# Shaping a nanobody for a CMP/dCMP-type deaminase domain

A binder must solve two chemical problems at this site on a CMP/dCMP-type deaminase domain-containing protein. It has to cover a helical surface of aromatic and aliphatic side chains, and it has to accommodate the acidic and basic groups among them.

Target: MTARKTRPSWDEYFIELAQIVKKRSNCLRTAYGALIIKNYRIISTGYNGTPHGIKNCFDGGCERCAKREKGEIKTHEYQESCICIHAEQNAIIQAAYQGSSTKGGTMYSTISPCSSCAKMIINAGIKRFVYEKLHHDEEGIKLLQMAKVEILVK

Starting nanobody: EVQLVESGGGLVQPGGSLRLSCAASGVTFEVVSMGWFRQAPGKGREFVATHLSYRGTDRTNYADSVKGRFTISRDNAGNSVYLQMNSLRAEDTAVYYCLFLTLSFSRGARFTEYWGQGTQVTVSS

This is the structural model for those sequences.
């Protein structure tokens, strides 16, 4: 007899909070939000955008994003020159900035991670990752699976 | 200082009703979530109902176990939240906690959680 998989009610609540966080994104591209939770407490949050103290992306703070918006470059071109920080990265960095451990935590994100974010998630000691939308590039999900991070989708 | 005061708990027979209230004072930041959570003996704290309201988001959510029986509401000023609990069952026995969640942007996005002290609900014959 096959039991139906259900996501706990807390996961739904925290995903909705990640949706609220993403509304603050200053990136010209798609907005993303993330949270790190331990013992039902919010450890940290993150949304994508330019680093603190740098003009936000809407105002031209990232030259690469501005060129892409004008059509001067394509989506995958010059990605390494983008200064915008991913929501997942900002969530981890906020915890570090505040002096809070992420070991054993759950990350909630509005999107599945890229491979760069997945590496950081693994080494931050996050054991569970819950996401809303699957990124077309699935390399990050594959890395999380290899590291035996528990993965759930909304 | 933010303070949350819960009331309305008590002992009730199966099939009965209770109305929980939670009043907040001292709230100075935007409240983005008001909700009810519960904890039964020997179990973790569980989501019951929430109302999220922030910049075009207006969502009321219920745990599957309480849908159709429980209704969350709030007053016009937004400093009180209520839980109308109908058709109560033995498995609804728990300490019920209200939660107010505020959001600030002084250095990145930061949630602040305000929890009440809890009010006991006991459903027994």
């Amino acid at each position: 007899m096959t039991a139906r998989k259900t996501r706990p009610s807390w996961d739904e609540y925290f995903i909705e909070l990640a949706q609220i966080v993403k509304k603050r994104s200053n990136c010209l591209r798609t907005a993303y939000g993330a949270l790190i939770i331990k013992n039902y407490r919010i450890i940290s949050t993150g949304y994508n955008g330019t680093p603190h103290g740098i003009k936000n992306c809407f105002d031209g703070g990232c030259e690469r994003c501005a060129k892409r918006e004008k059509g001067e470059i394509k989506t995958h071109e010059y990605q390494e020159s983008c200064i915008c920080i991913h929501a997942e990265q900002n969530a981890i960095i906020q915890a570090a900035y505040q002096g809070s451990s992420t070991k054993g935590g759950t990350m909630y994100s509005t999107i599945s991670p890229c491979s760069s974010c997945a590496k950081m998630i693994i080494n931050a000691g996050i054991k569970r990752f819950v996401y809303e939308k699957l990124h077309h590039d699935e390399e990050g999900i594959k890395l999380l699976q290899m590291a035996k991070v528990e993965i759930l989708v909304k | 200082e933010v303070q949350l005061v819960e009331s309305g708990g008590g002992l009730v027979q199966p099939g009965g009703s209770l109305r929980l209230s939670c009043a907040a004072s001292g709230v100075t930041f935007e409240v983005v979530s008001m909700g009810w959570f519960r904890q039964a003996p020997g179990k973790g704290r569980e989501f019951v109902a929430t109302h999220l309201s922030y910049r075009g988001t207006d969502r009321t959510n219920y745990a599957d176990s309480v849908k159709g029986r429980f209704t969350i509401s709030r007053d016009n000023a937004g400093n009180s939240v209520y839980l109308q609990m109908n058709s109560l069952r033995a498995e609804d026995t728990a300490v019920y906690y209200c939660l107010f969640l505020t959001l600030s942007f002084s250095r990145g996005a930061r949630f602040t959680e305000y929890w009440g002290q809890g009010t006991q609900v006991t459903v027994s014959s």

All structures and changes in binding described here come from computation, not from experiment. Residues are numbered sequentially along each chain, not by an antibody scheme. Mutations are always in the binder, and each mutant is compared with the parent sequence, the best design so far.

## R110→K and E113→F

In CDR3, R110 grazes target T45, Q94 and Q98, while E113 grazes target Y40, R41 and I42. The predicted effect of these mutations is to weaken binding. F113 packs against target Y13, F14 and I42, but K110 makes no steady contact, and binder L52, L101 and R107 each lose one. The new packing apparently fails to cover those losses.

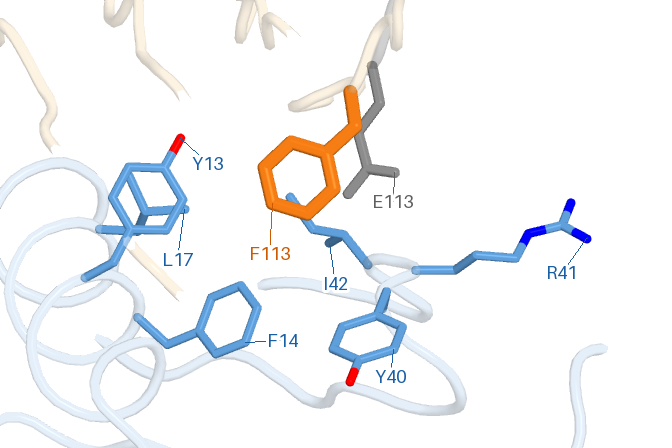
E113→F near target Y13, F14 and I42, with the old side chain gray, the new one orange and target residues blue. The close-ups each come from a single predicted structure, whose polar contacts are dashed; the text counts only contacts that most of the models share.

## T57→E, G108→L and R110→Q

T57 in CDR2 hydrogen-bonds to target K23. G108 brushes target Y47 and Q94, next to the lightly engaged R110. The modelled interface after these mutations is plausibly less stable. E57 gains a salt bridge to K23 and L108 packs on Q94, but Q110 only skims Q98, and binder R107 loses its hydrogen bond to target Y97. Replacing the flexible glycine may disturb the loop.

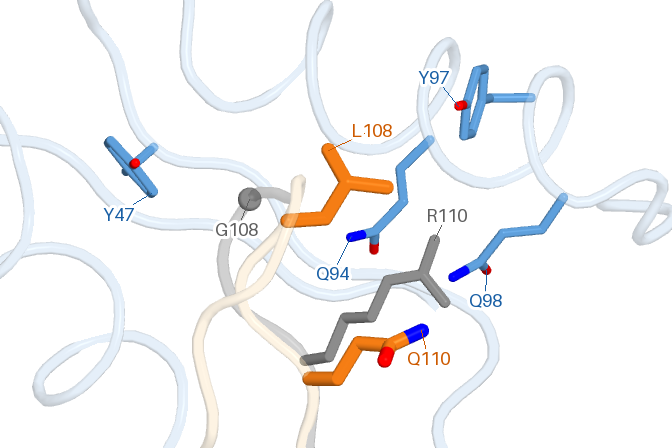
G108→L and R110→Q beside target Y47, Q94, Y97 and Q98.

## S33→V and F111→V

S33 in CDR1 lightly touches target Y13, whereas F111 packs against target L17, V21, I42 and T45. With these mutations, predicted affinity falls sharply. No reliable pose emerges. Valine is probably too small to replace the phenylalanine ring, although S33→V may contribute.

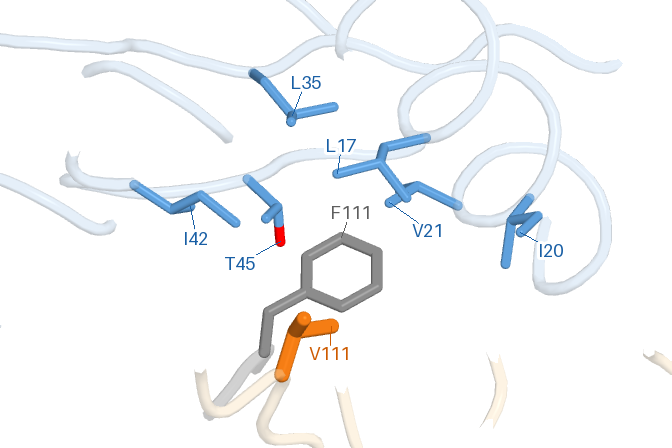
F111→V laid onto the parent's pose, among target L17, V21, I42 and T45.

## R55→E and R59→K

In CDR2, R55 sits close to the likewise positive target R24, and R59 forms a salt bridge with target E16. Predicted engagement of the target intensifies. E55 makes a backbone hydrogen bond with target K23, and K59 keeps the salt bridge while packing on E16, though binder T57 loses its bond to K23. Relief of charge repulsion is a likely reason. This mutant becomes the parent sequence.

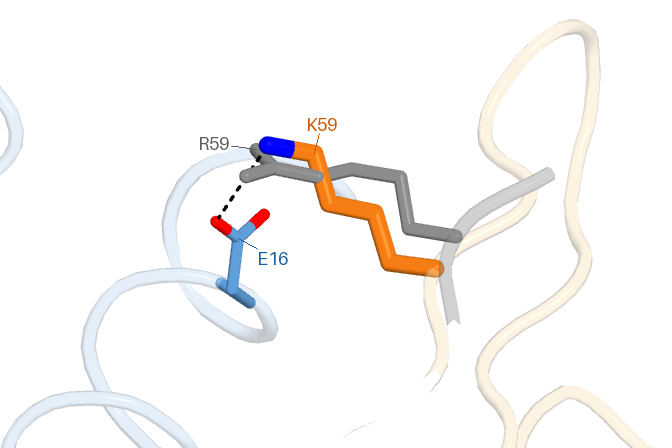
R59→K beside target E16.

## L52→I, F105→L and E113→Q

L52 in CDR2 packs on target Y13, E16 and L17, and F105 in CDR3 on target R24. E113 now forms a salt bridge with target R41. The mutant probably binds better, according to the prediction. I52 adds target I20 to its contacts, and L105 still packs on R24. Q113 trades the salt bridge for packing on target I42 and hydrogen bonds to the backbone of Y40 and I42, where its amide can both donate and accept. Binder S33, T57 and F111 also gain packing, suggesting a closer fit overall. All three mutations pass into the parent sequence.

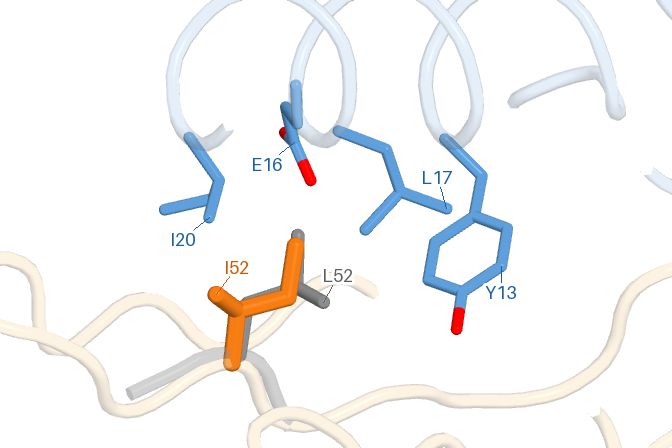
L52→I against target Y13, E16, L17 and I20.

## F29→D and L101→V

F29 in CDR1 has no lasting target contact, while L101 in CDR3 packs on target L17 and I42. The computed interaction is essentially unaffected. D29 also stays clear, and the shorter V101 only brushes target Y13 and I42. The contacts do not explain why the lost packing costs so little. The parent sequence is retained.

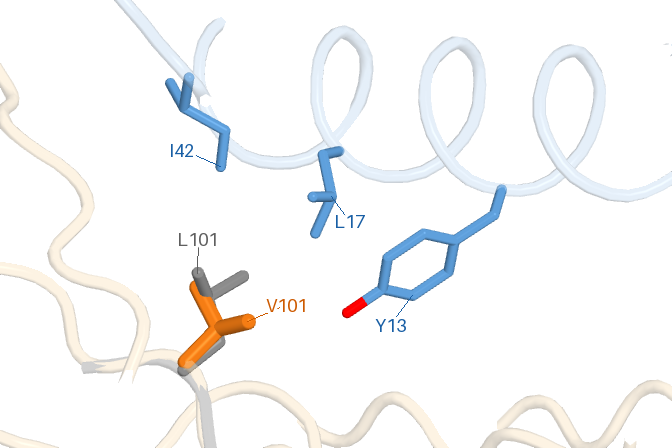
L101→V near target Y13, L17 and I42.

## G108→L, A109→V and R110→L

G108 grazes target Y47 and Q94. A109 packs on Y47 and makes backbone hydrogen bonds with target T45 and Q94, and R110 now hydrogen-bonds to target Q98. These mutations are predicted to weaken binding. V109 gains packing on target R24 but loses the Q94 bond, and both leucines make only glancing contact. Greasy side chains seem a poor exchange for hydrogen bonds beside these glutamines.

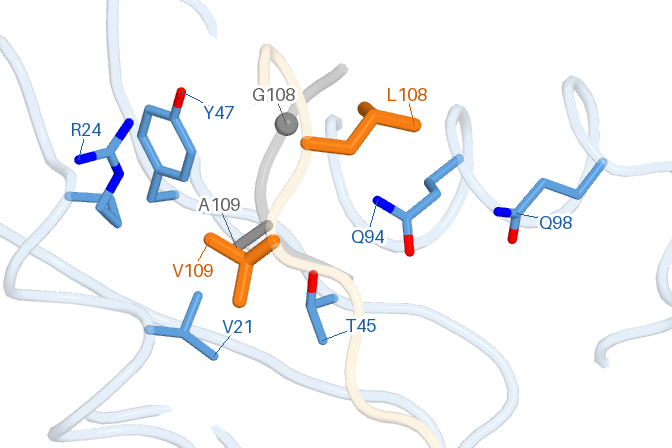
A109→V and G108→L near target R24, T45, Y47 and Q94.

## T50→E and I52→Y

T50 in CDR2 packs on target Y13, and I52 spans target Y13, E16, L17 and I20. The modelled interface is plausibly far less stable. E50 still touches Y13, but Y52 hydrogen-bonds to E16 and packs only on I20. Binder S33 loses Y13, and E55 loses its backbone bond. A bulky ring and a new charge may both fit poorly against this nonpolar patch.

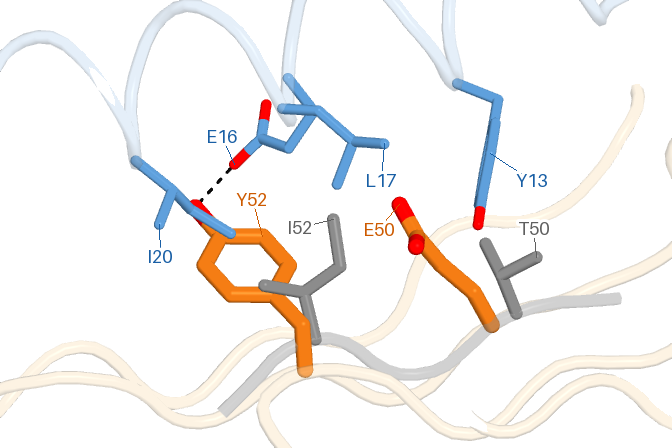
I52→Y and T50→E against target Y13, E16, L17 and I20.

## Y54→W and L99→I

Y54 in CDR2 packs on target I20 and K23 and hydrogen-bonds to R24. L99 in CDR3 skims target Y13. Predicted affinity falls steeply. W54 keeps only I20, and I99 has no steady contact. Tryptophan presumably cannot reproduce tyrosine's combination of ring shape and hydroxyl.

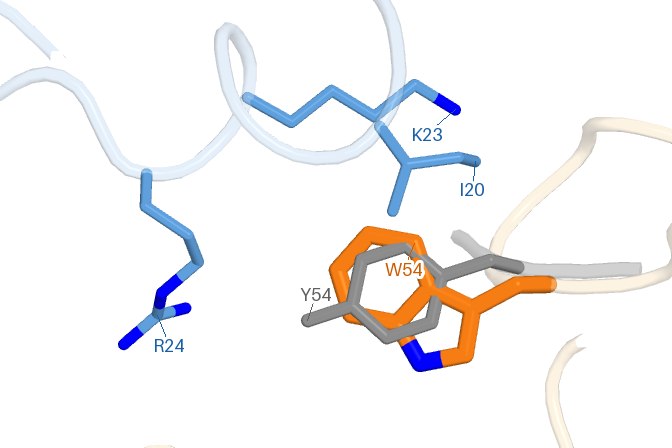
Y54→W beside target I20, K23 and R24.

## S33→R and I52→F

S33 now both packs on and hydrogen-bonds to target Y13, which I52 also covers, along with target E16, L17 and I20. Computed engagement wanes markedly. The mutant has no dependable pose, so crowding around Y13 by two larger side chains is only an inference.

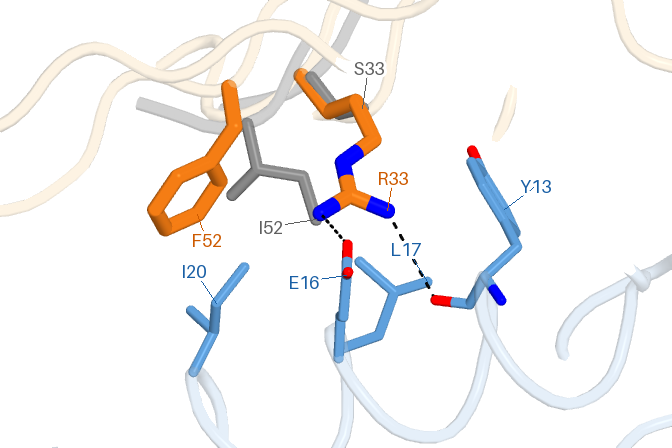
I52→F and S33→R near target Y13, E16, L17 and I20.

## S33→Y, E55→D and R110→Y

S33 hydrogen-bonds to target Y13, and R110 to target Q98. E55 holds target K23 by packing and a backbone bond, and now bridges to target R24. The prediction is that this mutant probably binds much worse. Y110 keeps the Q98 bond and adds packing, but Y33 and D55 retain only packing, and binder I52, T57 and R107 each lose a contact. Aspartate may be too short to reach R24, and tyrosine too large for position 33.

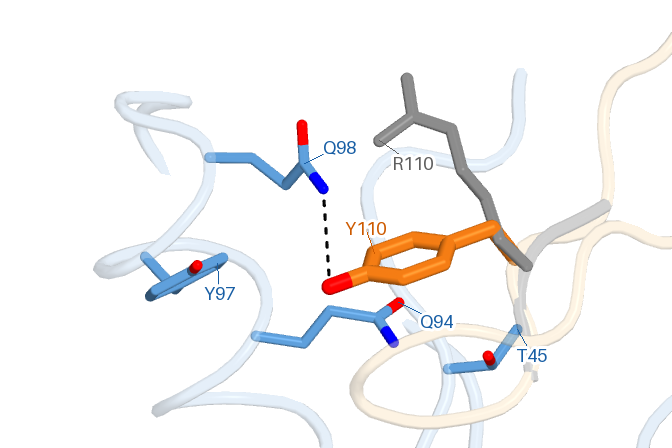
R110→Y beside target T45, Q94, Y97 and Q98.

## I52→L, E55→K and Q113→E

I52 covers target Y13, E16, L17 and I20, E55 pairs with target R24, and Q113 bonds to the backbone of target Y40 and I42. The predicted interaction suffers. L52 touches the same four residues, but K55 puts positive charge back beside R24, and E113 swaps the backbone bonds for a salt bridge to target R41. Binder S33 and T57 also lose contacts. Renewed repulsion probably contributes.

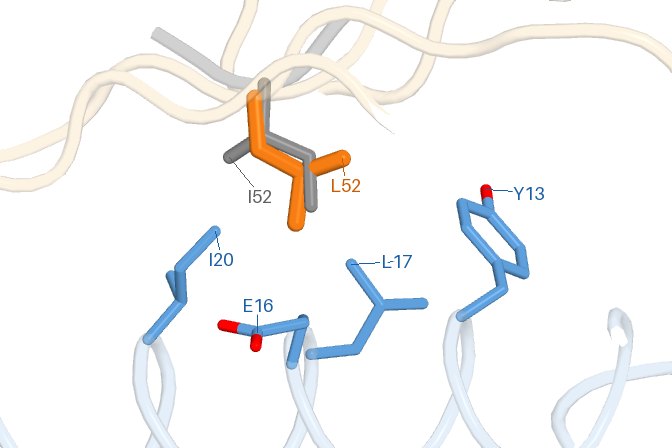
I52→L against target Y13, E16, L17 and I20.

## Y54→K, K59→L and L99→Y

Y54 contacts target I20, K23 and R24, K59 pairs with target E16, and L99 grazes target Y13. These mutations greatly weaken predicted binding. K54 takes over the E16 salt bridge, L59 hardly reaches E16, and Y99 packs on and hydrogen-bonds to Y13. Binder E55 loses its salt bridge and backbone bond, and I52 loses target I20, suggesting that CDR2 shifts without its tyrosine.

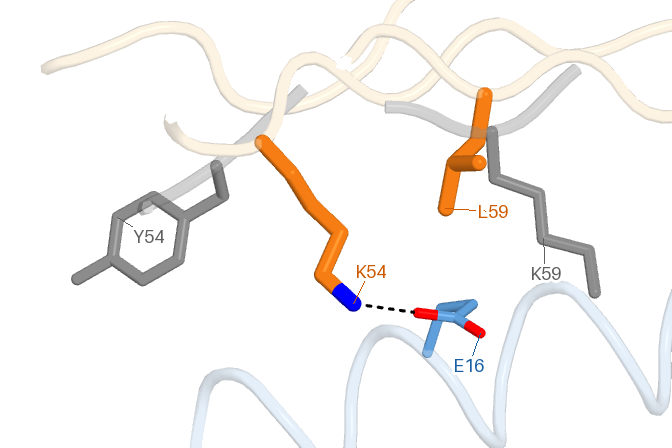
Y54→K and K59→L near target E16, with the parent laid onto the new pose.

## Y54→F and F111→W

Y54 packs on target I20 and K23 and hydrogen-bonds to R24, while F111 contacts target L17, I20, V21, I42 and T45. The computed interface is plausibly much less stable. F54 packs on I20 and R24 but lacks the hydroxyl for the bond, and W111 touches only I20. Tryptophan appears too large for the space that phenylalanine fills, though either mutation could be responsible.

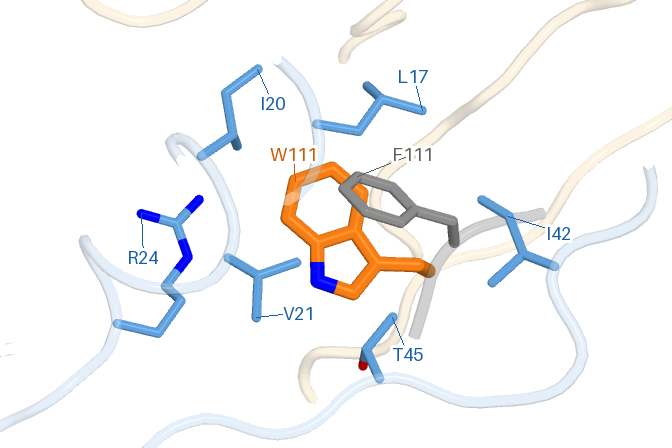
F111→W near target L17, I20, V21, I42 and T45.

## E55→D and G108→I

E55 contacts target K23 and bridges to R24, and G108 skims target Y47 and Q94. Predicted affinity falls. I108 packs on Q94 and D55 keeps its hold on K23, but the salt bridge disappears, and binder I52, Y54 and T57 lose packing. Again, the right charge seems insufficient on a shorter side chain, and losing the glycine may add to the cost.

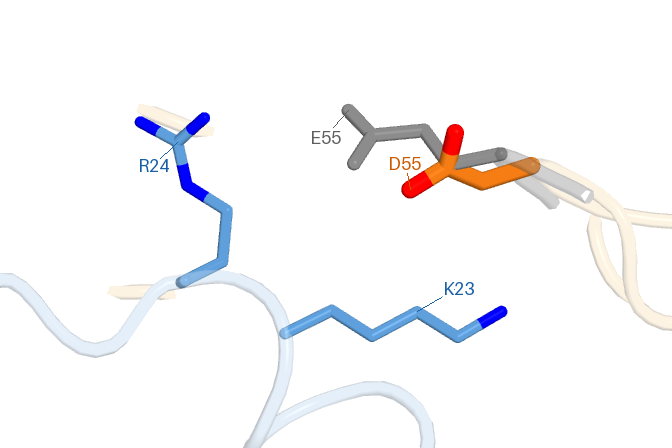
E55→D beside target K23 and R24.

## The resulting design

The best design carries L52→I, R55→E, R59→K, F105→L and E113→Q. It is predicted to bind better than the starting nanobody, with a confidently modelled interface.

Final sequence: EVQLVESGGGLVQPGGSLRLSCAASGVTFEVVSMGWFRQAPGKGREFVATHISYEGTDKTNYADSVKGRFTISRDNAGNSVYLQMNSLRAEDTAVYYCLFLTLSLSRGARFTQYWGQGTQVTVSS

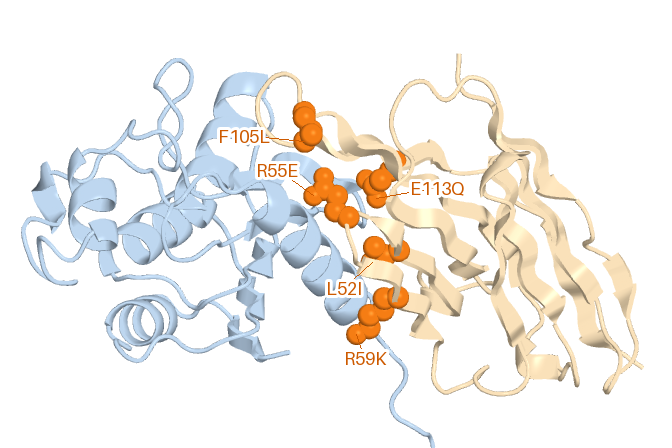
The final complex, with the target pale blue, the binder pale orange and side chains that differ from the start as orange spheres.

## What this target wants

Because the mutations come in groups, preferences at single positions are inferences. The predictions favor nonpolar side chains of matched size at the center: binder F111 against target L17, I20, V21 and I42, and a compact aliphatic residue such as I52 across target Y13, L17 and I20. Small binder residues, S33 and T50, suit target Y13.

Around this core, they favor polar groups with the right charge and reach. Binder Y54 and E55 engage target K23 and R24, K59 pairs with target E16, and Q113 bonds to the backbone of target Y40 and I42. The binder's R107–G108–A109–R110 stretch is best left to make its hydrogen bonds with target T45, H52, Q94, Y97 and Q98.

The predictions disfavor a positive charge or short acid at binder position 55, aromatic rings at 52, bulk at 33 or 108, and the tested replacements of Y54 and F111. A new contact seldom appears to pay when established ones are lost with it.